Q: What surface of the target does the binder cover?

A: The target is a DUF3461 family protein from Pseudomonadota. The helical minibinder covers a patch where strands meet helices, with a core of phenylalanines and a methionine, and a charged rim. Every structure and binding verdict here comes from computation, not measurement.

Q: The target's sequence is: MSKYPTLAEMDITRTEEIRHYTLHQEGKKDVLKIYYKRKKGSFLPERKTFKFGRSVKAVTTGNQDNPVQEVYEISPFLLKALSELDTLLKKHDSVVDKKQHIIERMQQIENEIRSSHEEIRSLLDEL

The starting binder, our first template, is: NPEEKEKEERRKFKAIKEYAKSFAKSEEEFEKYYRFLAGMDYFDWVERNPIDPDKLLFLAELYDKGEEELIEEYFENQ

Predicted structure:
Amino acid sequence: MSKYPTLAEMDITRTEEIRHYTLHQEGKKDVLKIYYKRKKGSFLPERKTFKFGRSVKAVTTGNQDNPVQEVYEISPFLLKALSELDTLLKKHDSVVDKKQHIIERMQQIENEIRSSHEEIRSLLDEL
Amino acid sequence: NPEEKEKEERRKFKAIKEYAKSFAKSEEEFEKYYRFLAGMDYFDWVERNPIDPDKLLFLAELYDKGEEELIEEYFENQ
Repeated sequence: MSKYPTLAEMDITRTEEIRHYTLHQEGKKDVLKIYYKRKKGSFLPERKTFKFGRSVKAVTTGNQDNPVQEVYEISPFLLKALSELDTLLKKHDSVVDKKQHIIERMQQIENEIRSSHEEIRSLLDEL
Repeated sequence: NPEEKEKEERRKFKAIKEYAKSFAKSEEEFEKYYRFLAGMDYFDWVERNPIDPDKLLFLAELYDKGEEELIEEYFENQ
């Protein structure tokens, strides 16, 4: 099973290479653009674009002046895709945070070792 | 019905993928066809009408160059 089944149905398989996405409305459509990390010299595009139509729905308002209003509903497929993109991008950020934390711990350990070495050296010099 | 709308869109992406595979002679051509067909609103027309494979590739290459207006003019004259 794909970890991101909706994205896989859109032929989006290089999920580790996704940098960010944008979403904007053009008329009655939502336009999703998915941007990939740039590879120097790569023929592959930096971006994939997808358009999702909205459904027009008439709803009663209960207001005598405006008894019916049009409501444009976002594609359920798009909502699932966005949820998967948000999840995967949050995971990318978590990995970056973990790497930074590990680097900071390594520096802390190095400092502790250096301090211990100086303490031992000082004690030896007193003898 | 949101469940039927989702099924329809899932069928659309499957159909686009299958259509692009039927024309592509390489992975590179498949990616070009897929980007174009998924990125613009003309798949319903393309699926229903015969199109020269060389013309389809040309349109897909125009799409990669950002020439969406030229593509729109092509379809407006069909």

In which direction does p.Pro2Asp/p.Phe13Tyr/p.Gly39Asn push predicted binding?

A: Sharply downward, leaving no reliable bound model. Binder Phe13 normally nestles among target Met10, Phe50, Phe52 and Phe77. A hydroxyl may suit that oily pocket poorly, but the other substitutions, at positions that only graze the target, could also be responsible.

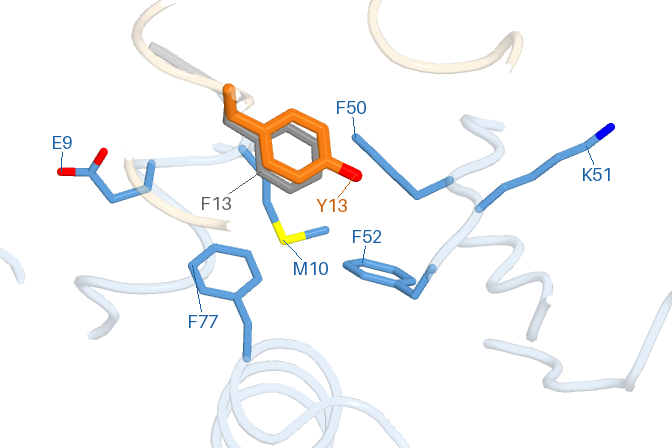
Binder p.Phe13Tyr, old side chain gray and new orange, with target Met10, Phe50, Phe52 and Phe77 in blue. Dashes in these pictures mark polar contacts in a single prediction; only those that persist from model to model count as bonds in the text.

Q: What is the expected binding consequence of p.Glu9Arg/p.Lys32Glu/p.Asp41Glu?

A: Decline, a large one, with no dependable pose. In the template, binder Glu9 hydrogen-bonds to target Ser75, binder Asp41 pairs with target Lys29, and binder Lys32 has no steady partner. The charge reversal at position 9 is a plausible cause, though not isolated.

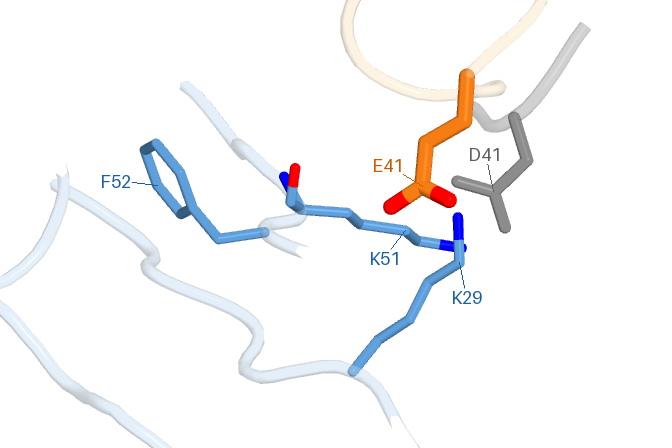
Binder p.Asp41Glu laid onto the template's pose, near target Lys29 and Lys51.

Q: Is p.Arg35Asp predicted to be beneficial, detrimental or neutral?

A: Beneficial, and this design becomes the template. In the binder's second helix, Arg35 rests against target Pro45, whereas aspartate forms a salt bridge with target Lys48. An acid probably suits that lysine's neighborhood better than another positive charge.

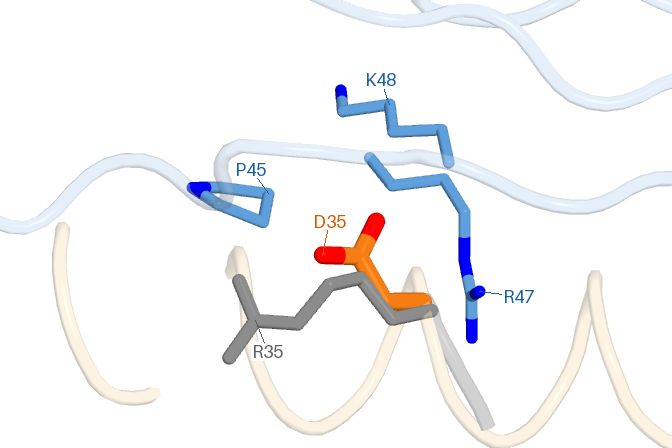
Binder p.Arg35Asp with target Pro45, Arg47 and Lys48.

Q: Which way does p.Glu9Phe move modelled binding?

A: Far downward. The new ring on the first helix touches target Phe52, Ser75 and Phe77, but the hydrogen bond to Ser75 is gone, and binder Phe30 leaves target Asp11. Extra packing apparently cannot replace a polar partner for the serine.

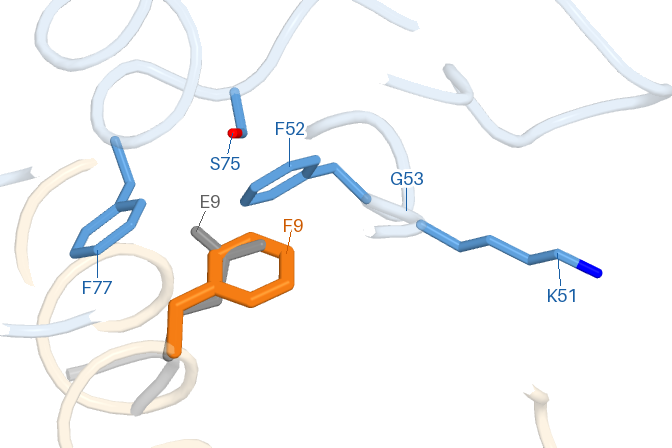
Binder p.Glu9Phe with target Phe52, Ser75 and Phe77.

Q: What word describes the prediction for p.Asn1Gly/p.Lys17Ile/p.Glu47Lys?

A: Improvement, so all three join the template. Binder position 17 trades a salt bridge with target Asp11 for a light touch on target Glu9 and Asp11, while positions 1 and 47 make no steady contact. Binder Tyr34 gains packing against target Phe50, and binder Glu31 loses both an unfavorable approach to target Asp11 and a bridge to target Lys48. No single substitution can take the credit.

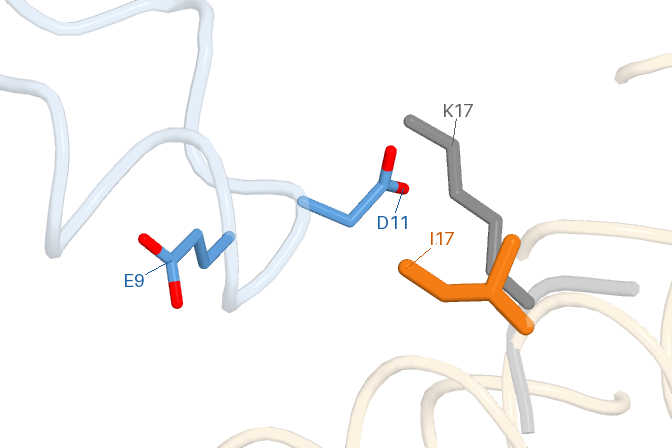
Binder p.Lys17Ile with target Glu9 and Asp11.

Q: Which label does the prediction give p.Phe13Leu/p.Asp41Leu?

A: Strongly detrimental, with no trustworthy pose. Leucine may underfill the pocket that holds binder Phe13, and it cannot keep the salt bridges that Asp41, in a binder loop, now makes with target Lys29 and Lys51. Either loss could matter.

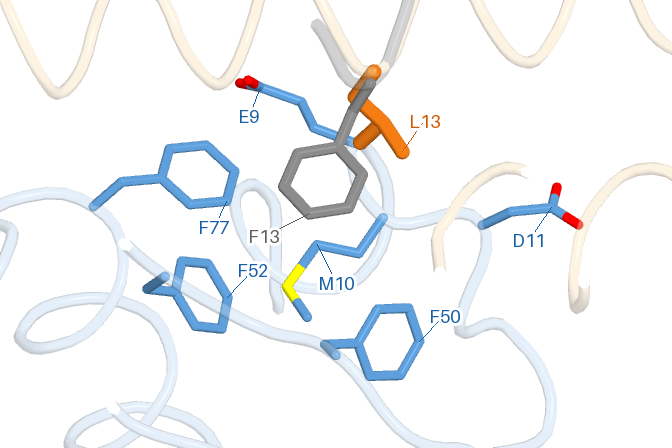
Binder p.Phe13Leu laid onto the template's pose, among target Met10, Phe50, Phe52 and Phe77.

Q: Where does p.Asp35Ser push computed binding?

A: Downward. Serine hydrogen-bonds to target Lys48 in place of the salt bridge, and binder Glu31 again nears the like-charged target Asp11. This suggests that the charge at position 35 adds something beyond polarity.

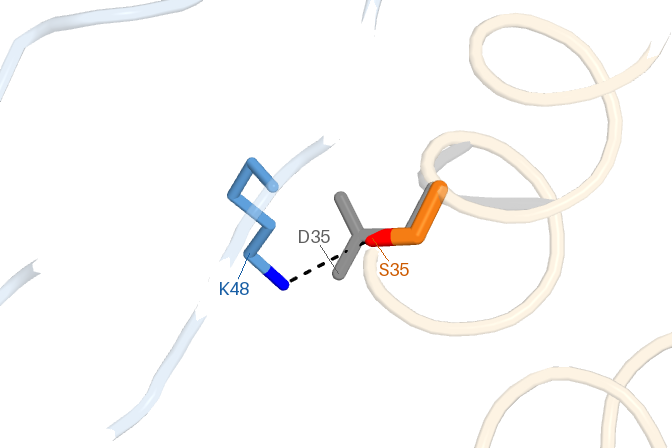
Binder p.Asp35Ser with target Lys48.

Q: Sum up the expected effect of p.Lys5Glu/p.Arg10Glu/p.Asp41Ala.

A: Steep decline, and the binder cannot be placed reliably. In the template, binder Lys5 lies against target Pro76, while binder Arg10 bridges to target Glu9, which a glutamate would probably repel. Alanine also removes the charge that pairs with target Lys29 and Lys51. These effects cannot be separated.

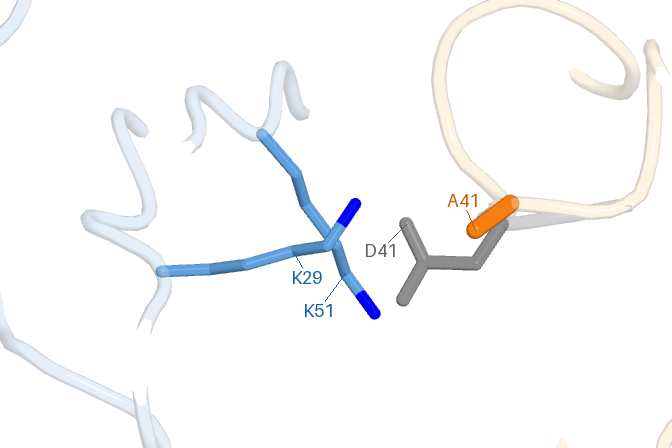
Binder p.Asp41Ala laid onto the template's pose, near target Lys29 and Lys51.

Q: Is p.Phe30Trp/p.Glu68Gln modelled as beneficial, detrimental or neutral?

A: Heavily detrimental, without a credible complex. Phe30, in the binder's second helix, leans on target Asp11, and Glu68, in its fifth, only brushes target Arg47. Tryptophan may be too bulky, but these modest contacts do not explain so large a fall.

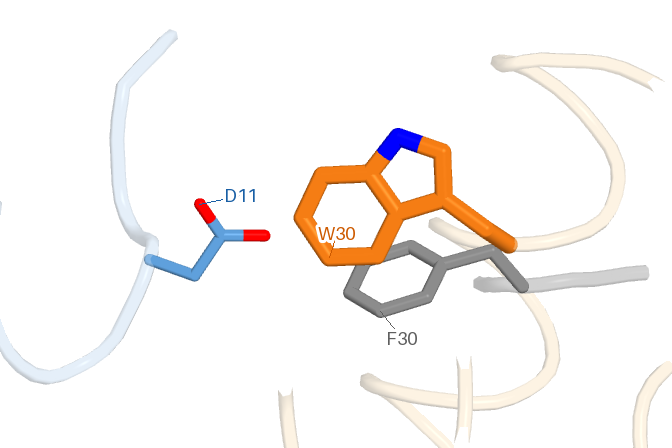
Binder p.Phe30Trp with target Asp11.

Q: In which direction does p.Glu9Val/p.Ala38Leu send predicted binding?

A: Steeply downward. Valine keeps contact with target Phe77 but, like phenylalanine, loses the hydrogen bond to target Ser75. Leucine meets target Phe50 as alanine does. The binder's first helix gains contacts, while its Phe30, Tyr34 and Asp41 lose some. The missing hydrogen bond is again a suspect, though leucine may contribute.

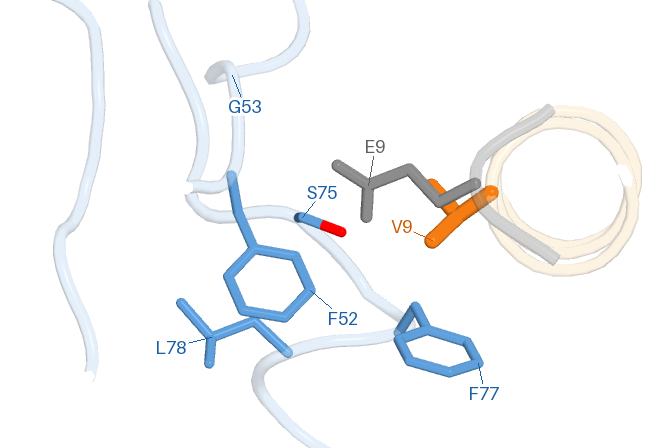
Binder p.Glu9Val with target Ser75 and Phe77.

Q: What is the computed consequence of p.Gly39Leu?

A: Decline, and a severe one, with no convincing pose. Gly39, in the binder's second helix, just skims target Thr49 and Lys51. There is probably no room for a large side chain against that strand.

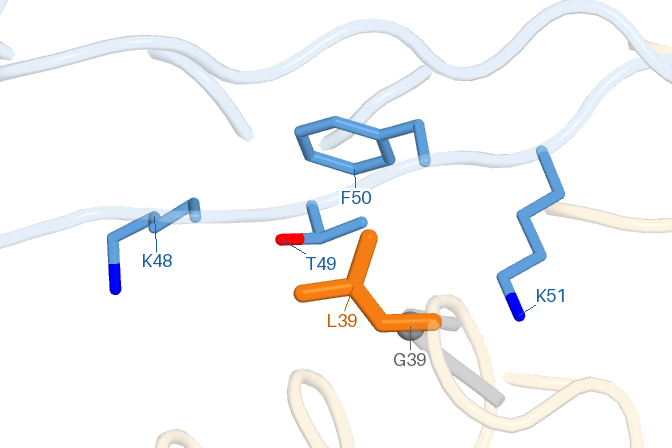
Binder p.Gly39Leu laid onto the template's pose, beside target Thr49, Phe50 and Lys51.

Q: Choose a label for the predicted effect of p.Glu6Gln/p.Arg10His/p.Asp35Val.

A: Detrimental by a wide margin, and no reliable complex emerges. Binder Glu6, Arg10 and Asp35 form salt bridges with target Lys80, Glu9 and Lys48, respectively. Removing those charges together likely undoes much of the pairing around the rim.

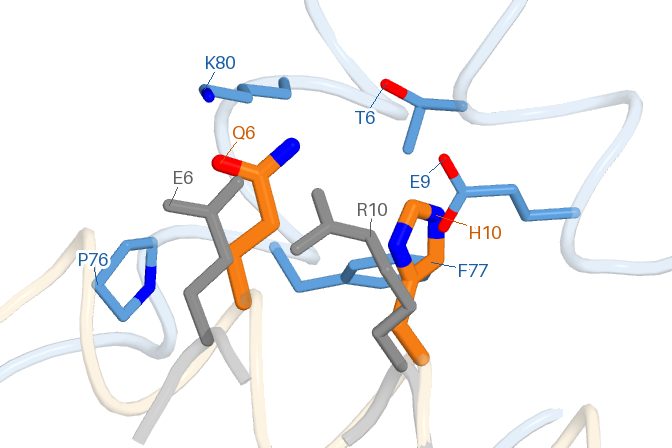
Binder p.Glu6Gln/p.Arg10His laid onto the template's pose, near target Glu9, Phe77 and Lys80.

Q: Which way does p.Lys5Tyr/p.Ala38Leu shift expected binding?

A: Far downward. Binder position 5 moves from target Pro76 to target Gly53, Arg54 and Ser55, hydrogen-bonding to the glycine's backbone. Leucine still touches target Phe50, but binder Tyr34 loses that contact, and binder Asp35 stops packing against target Lys48. Both designs with leucine at 38 fare badly, yet neither isolates it.

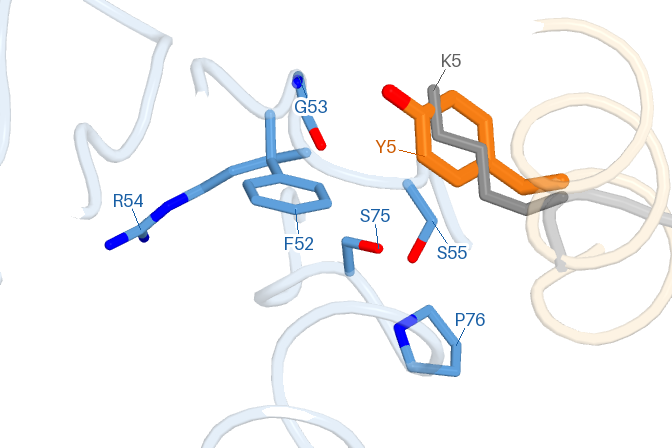
Binder p.Lys5Tyr with target Gly53, Arg54, Ser55 and Pro76.

Q: Briefly, what is the modelled binding consequence of p.Ala38Ile?

A: Essentially none, and the template stays. Isoleucine keeps alanine's contact with target Phe50, while binder Tyr34 leaves that ring and binder Asp41 stops packing against target Lys29. Those losses alone therefore seem unlikely to explain the earlier falls.

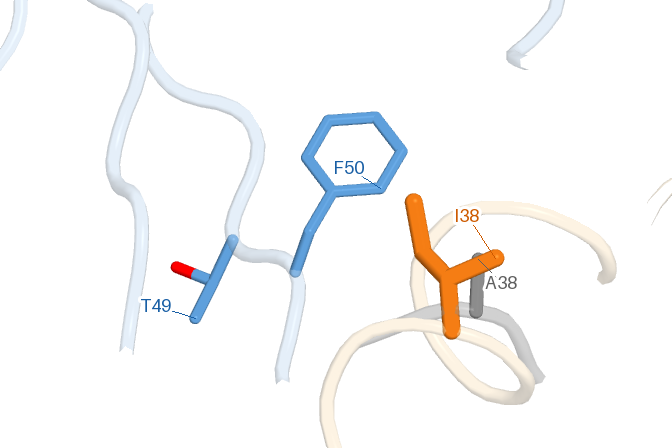
Binder p.Ala38Ile with target Thr49 and Phe50.

Q: Beneficial, detrimental or neutral: what is predicted for p.Arg10Tyr?

A: Very detrimental, with no dependable placement. Binder Arg10 sits near the like-charged target Lys80 but bridges to target Glu9. Losing that bridge, or accommodating a rigid ring, seems to outweigh any relief from repulsion.

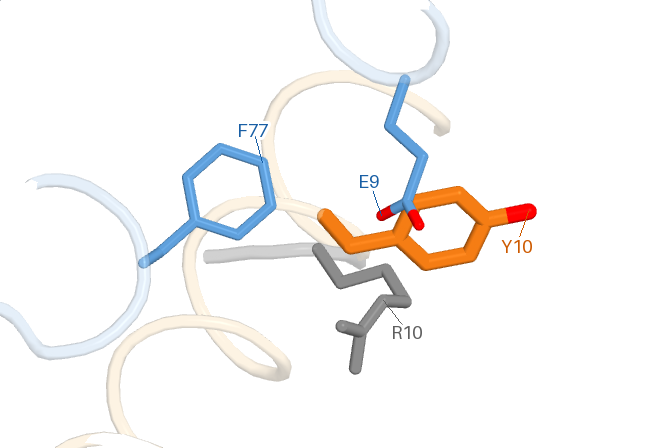
Binder p.Arg10Tyr laid onto the template's pose, near target Glu9 and Phe77.

Q: In which direction does p.Lys7Glu/p.Glu9Asp push computed binding?

A: Upward, and both enter the template. Aspartate keeps the hydrogen bond to target Ser75 and the contact with target Phe77. Binder Lys5 gains a hydrogen bond to the backbone of target Gly53 and touches target Ser55, while binder Arg10 reaches target Phe77. The shorter acid may let the first helix settle closer, although position 7, with no steady contact before or after, could help indirectly.

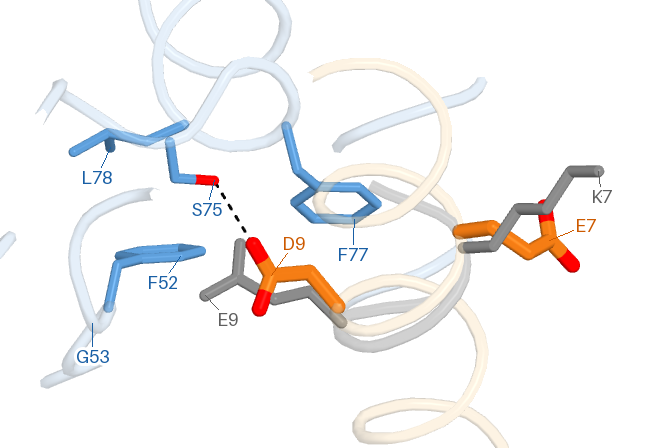
Binder p.Lys7Glu/p.Glu9Asp with target Gly53, Ser75 and Phe77.

Q: What word fits the prediction for p.Pro2Asp/p.Lys5Arg/p.Phe13Glu?

A: Decline, a large one, with no credible pose. Putting a charge in the hydrophobic pocket that binder Phe13 fills is the likeliest cause. However, arginine might disturb binder Lys5's hold on target Gly53, and binder Pro2, which grazes target Pro76, changes too.

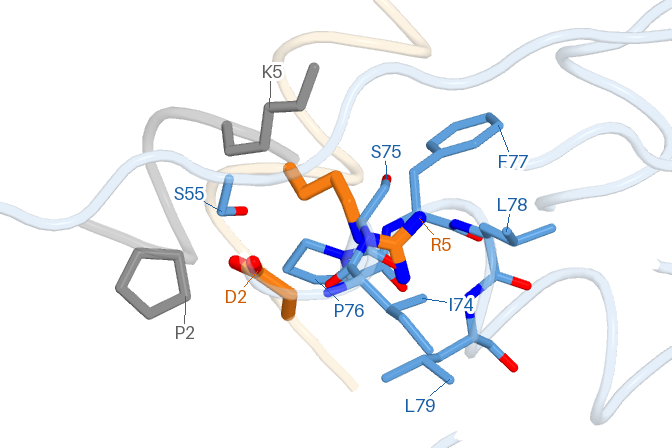
Binder p.Pro2Asp/p.Lys5Arg laid onto the template's pose, near target Ser55 and Pro76.

Q: Which design comes out best overall?

A: The one carrying p.Asn1Gly/p.Lys7Glu/p.Glu9Asp/p.Lys17Ile/p.Arg35Asp/p.Glu47Lys. It is predicted to bind far better than the start, with a confidently modelled interface. Its sequence is: GPEEKEEEDRRKFKAIIEYAKSFAKSEEEFEKYYDFLAGMDYFDWVKRNPIDPDKLLFLAELYDKGEEELIEEYFENQ

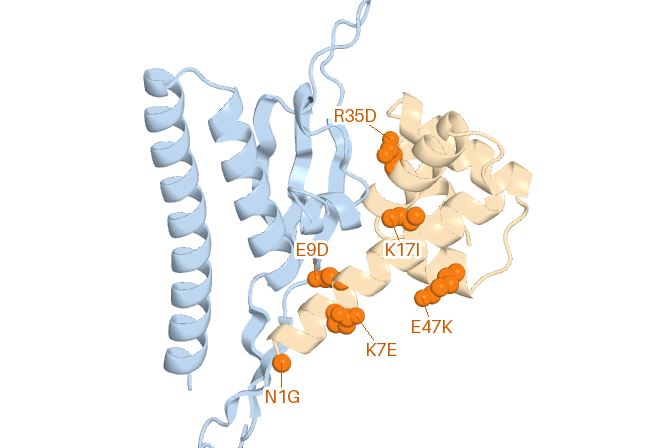
The final complex, with the target pale blue, the binder pale orange and side chains that differ from the start as orange spheres.

Q: What does this target want from a binder?

A: The predictions favor an aromatic center, with binder Phe13 among target Met10, Phe50, Phe52 and Phe77, and binder Tyr34 and Phe30 retained nearby. Around it, they favor an acid at binder position 9 for target Ser75 (aspartate in the best design), arginine at 10 for target Glu9, and aspartate at 35 for target Lys48. Binder Lys5, Glu6 and Asp41 add polar links to target Gly53, Lys80 and Lys29, respectively, though none is varied alone.

Single substitutions argue against phenylalanine at binder position 9, tyrosine at 10, serine or arginine at 35, and leucine in place of Gly39, while isoleucine at 38 is tolerated without gain. Combined substitutions warn, less firmly, against replacing binder Phe13 or stripping the salt bridges from the rim.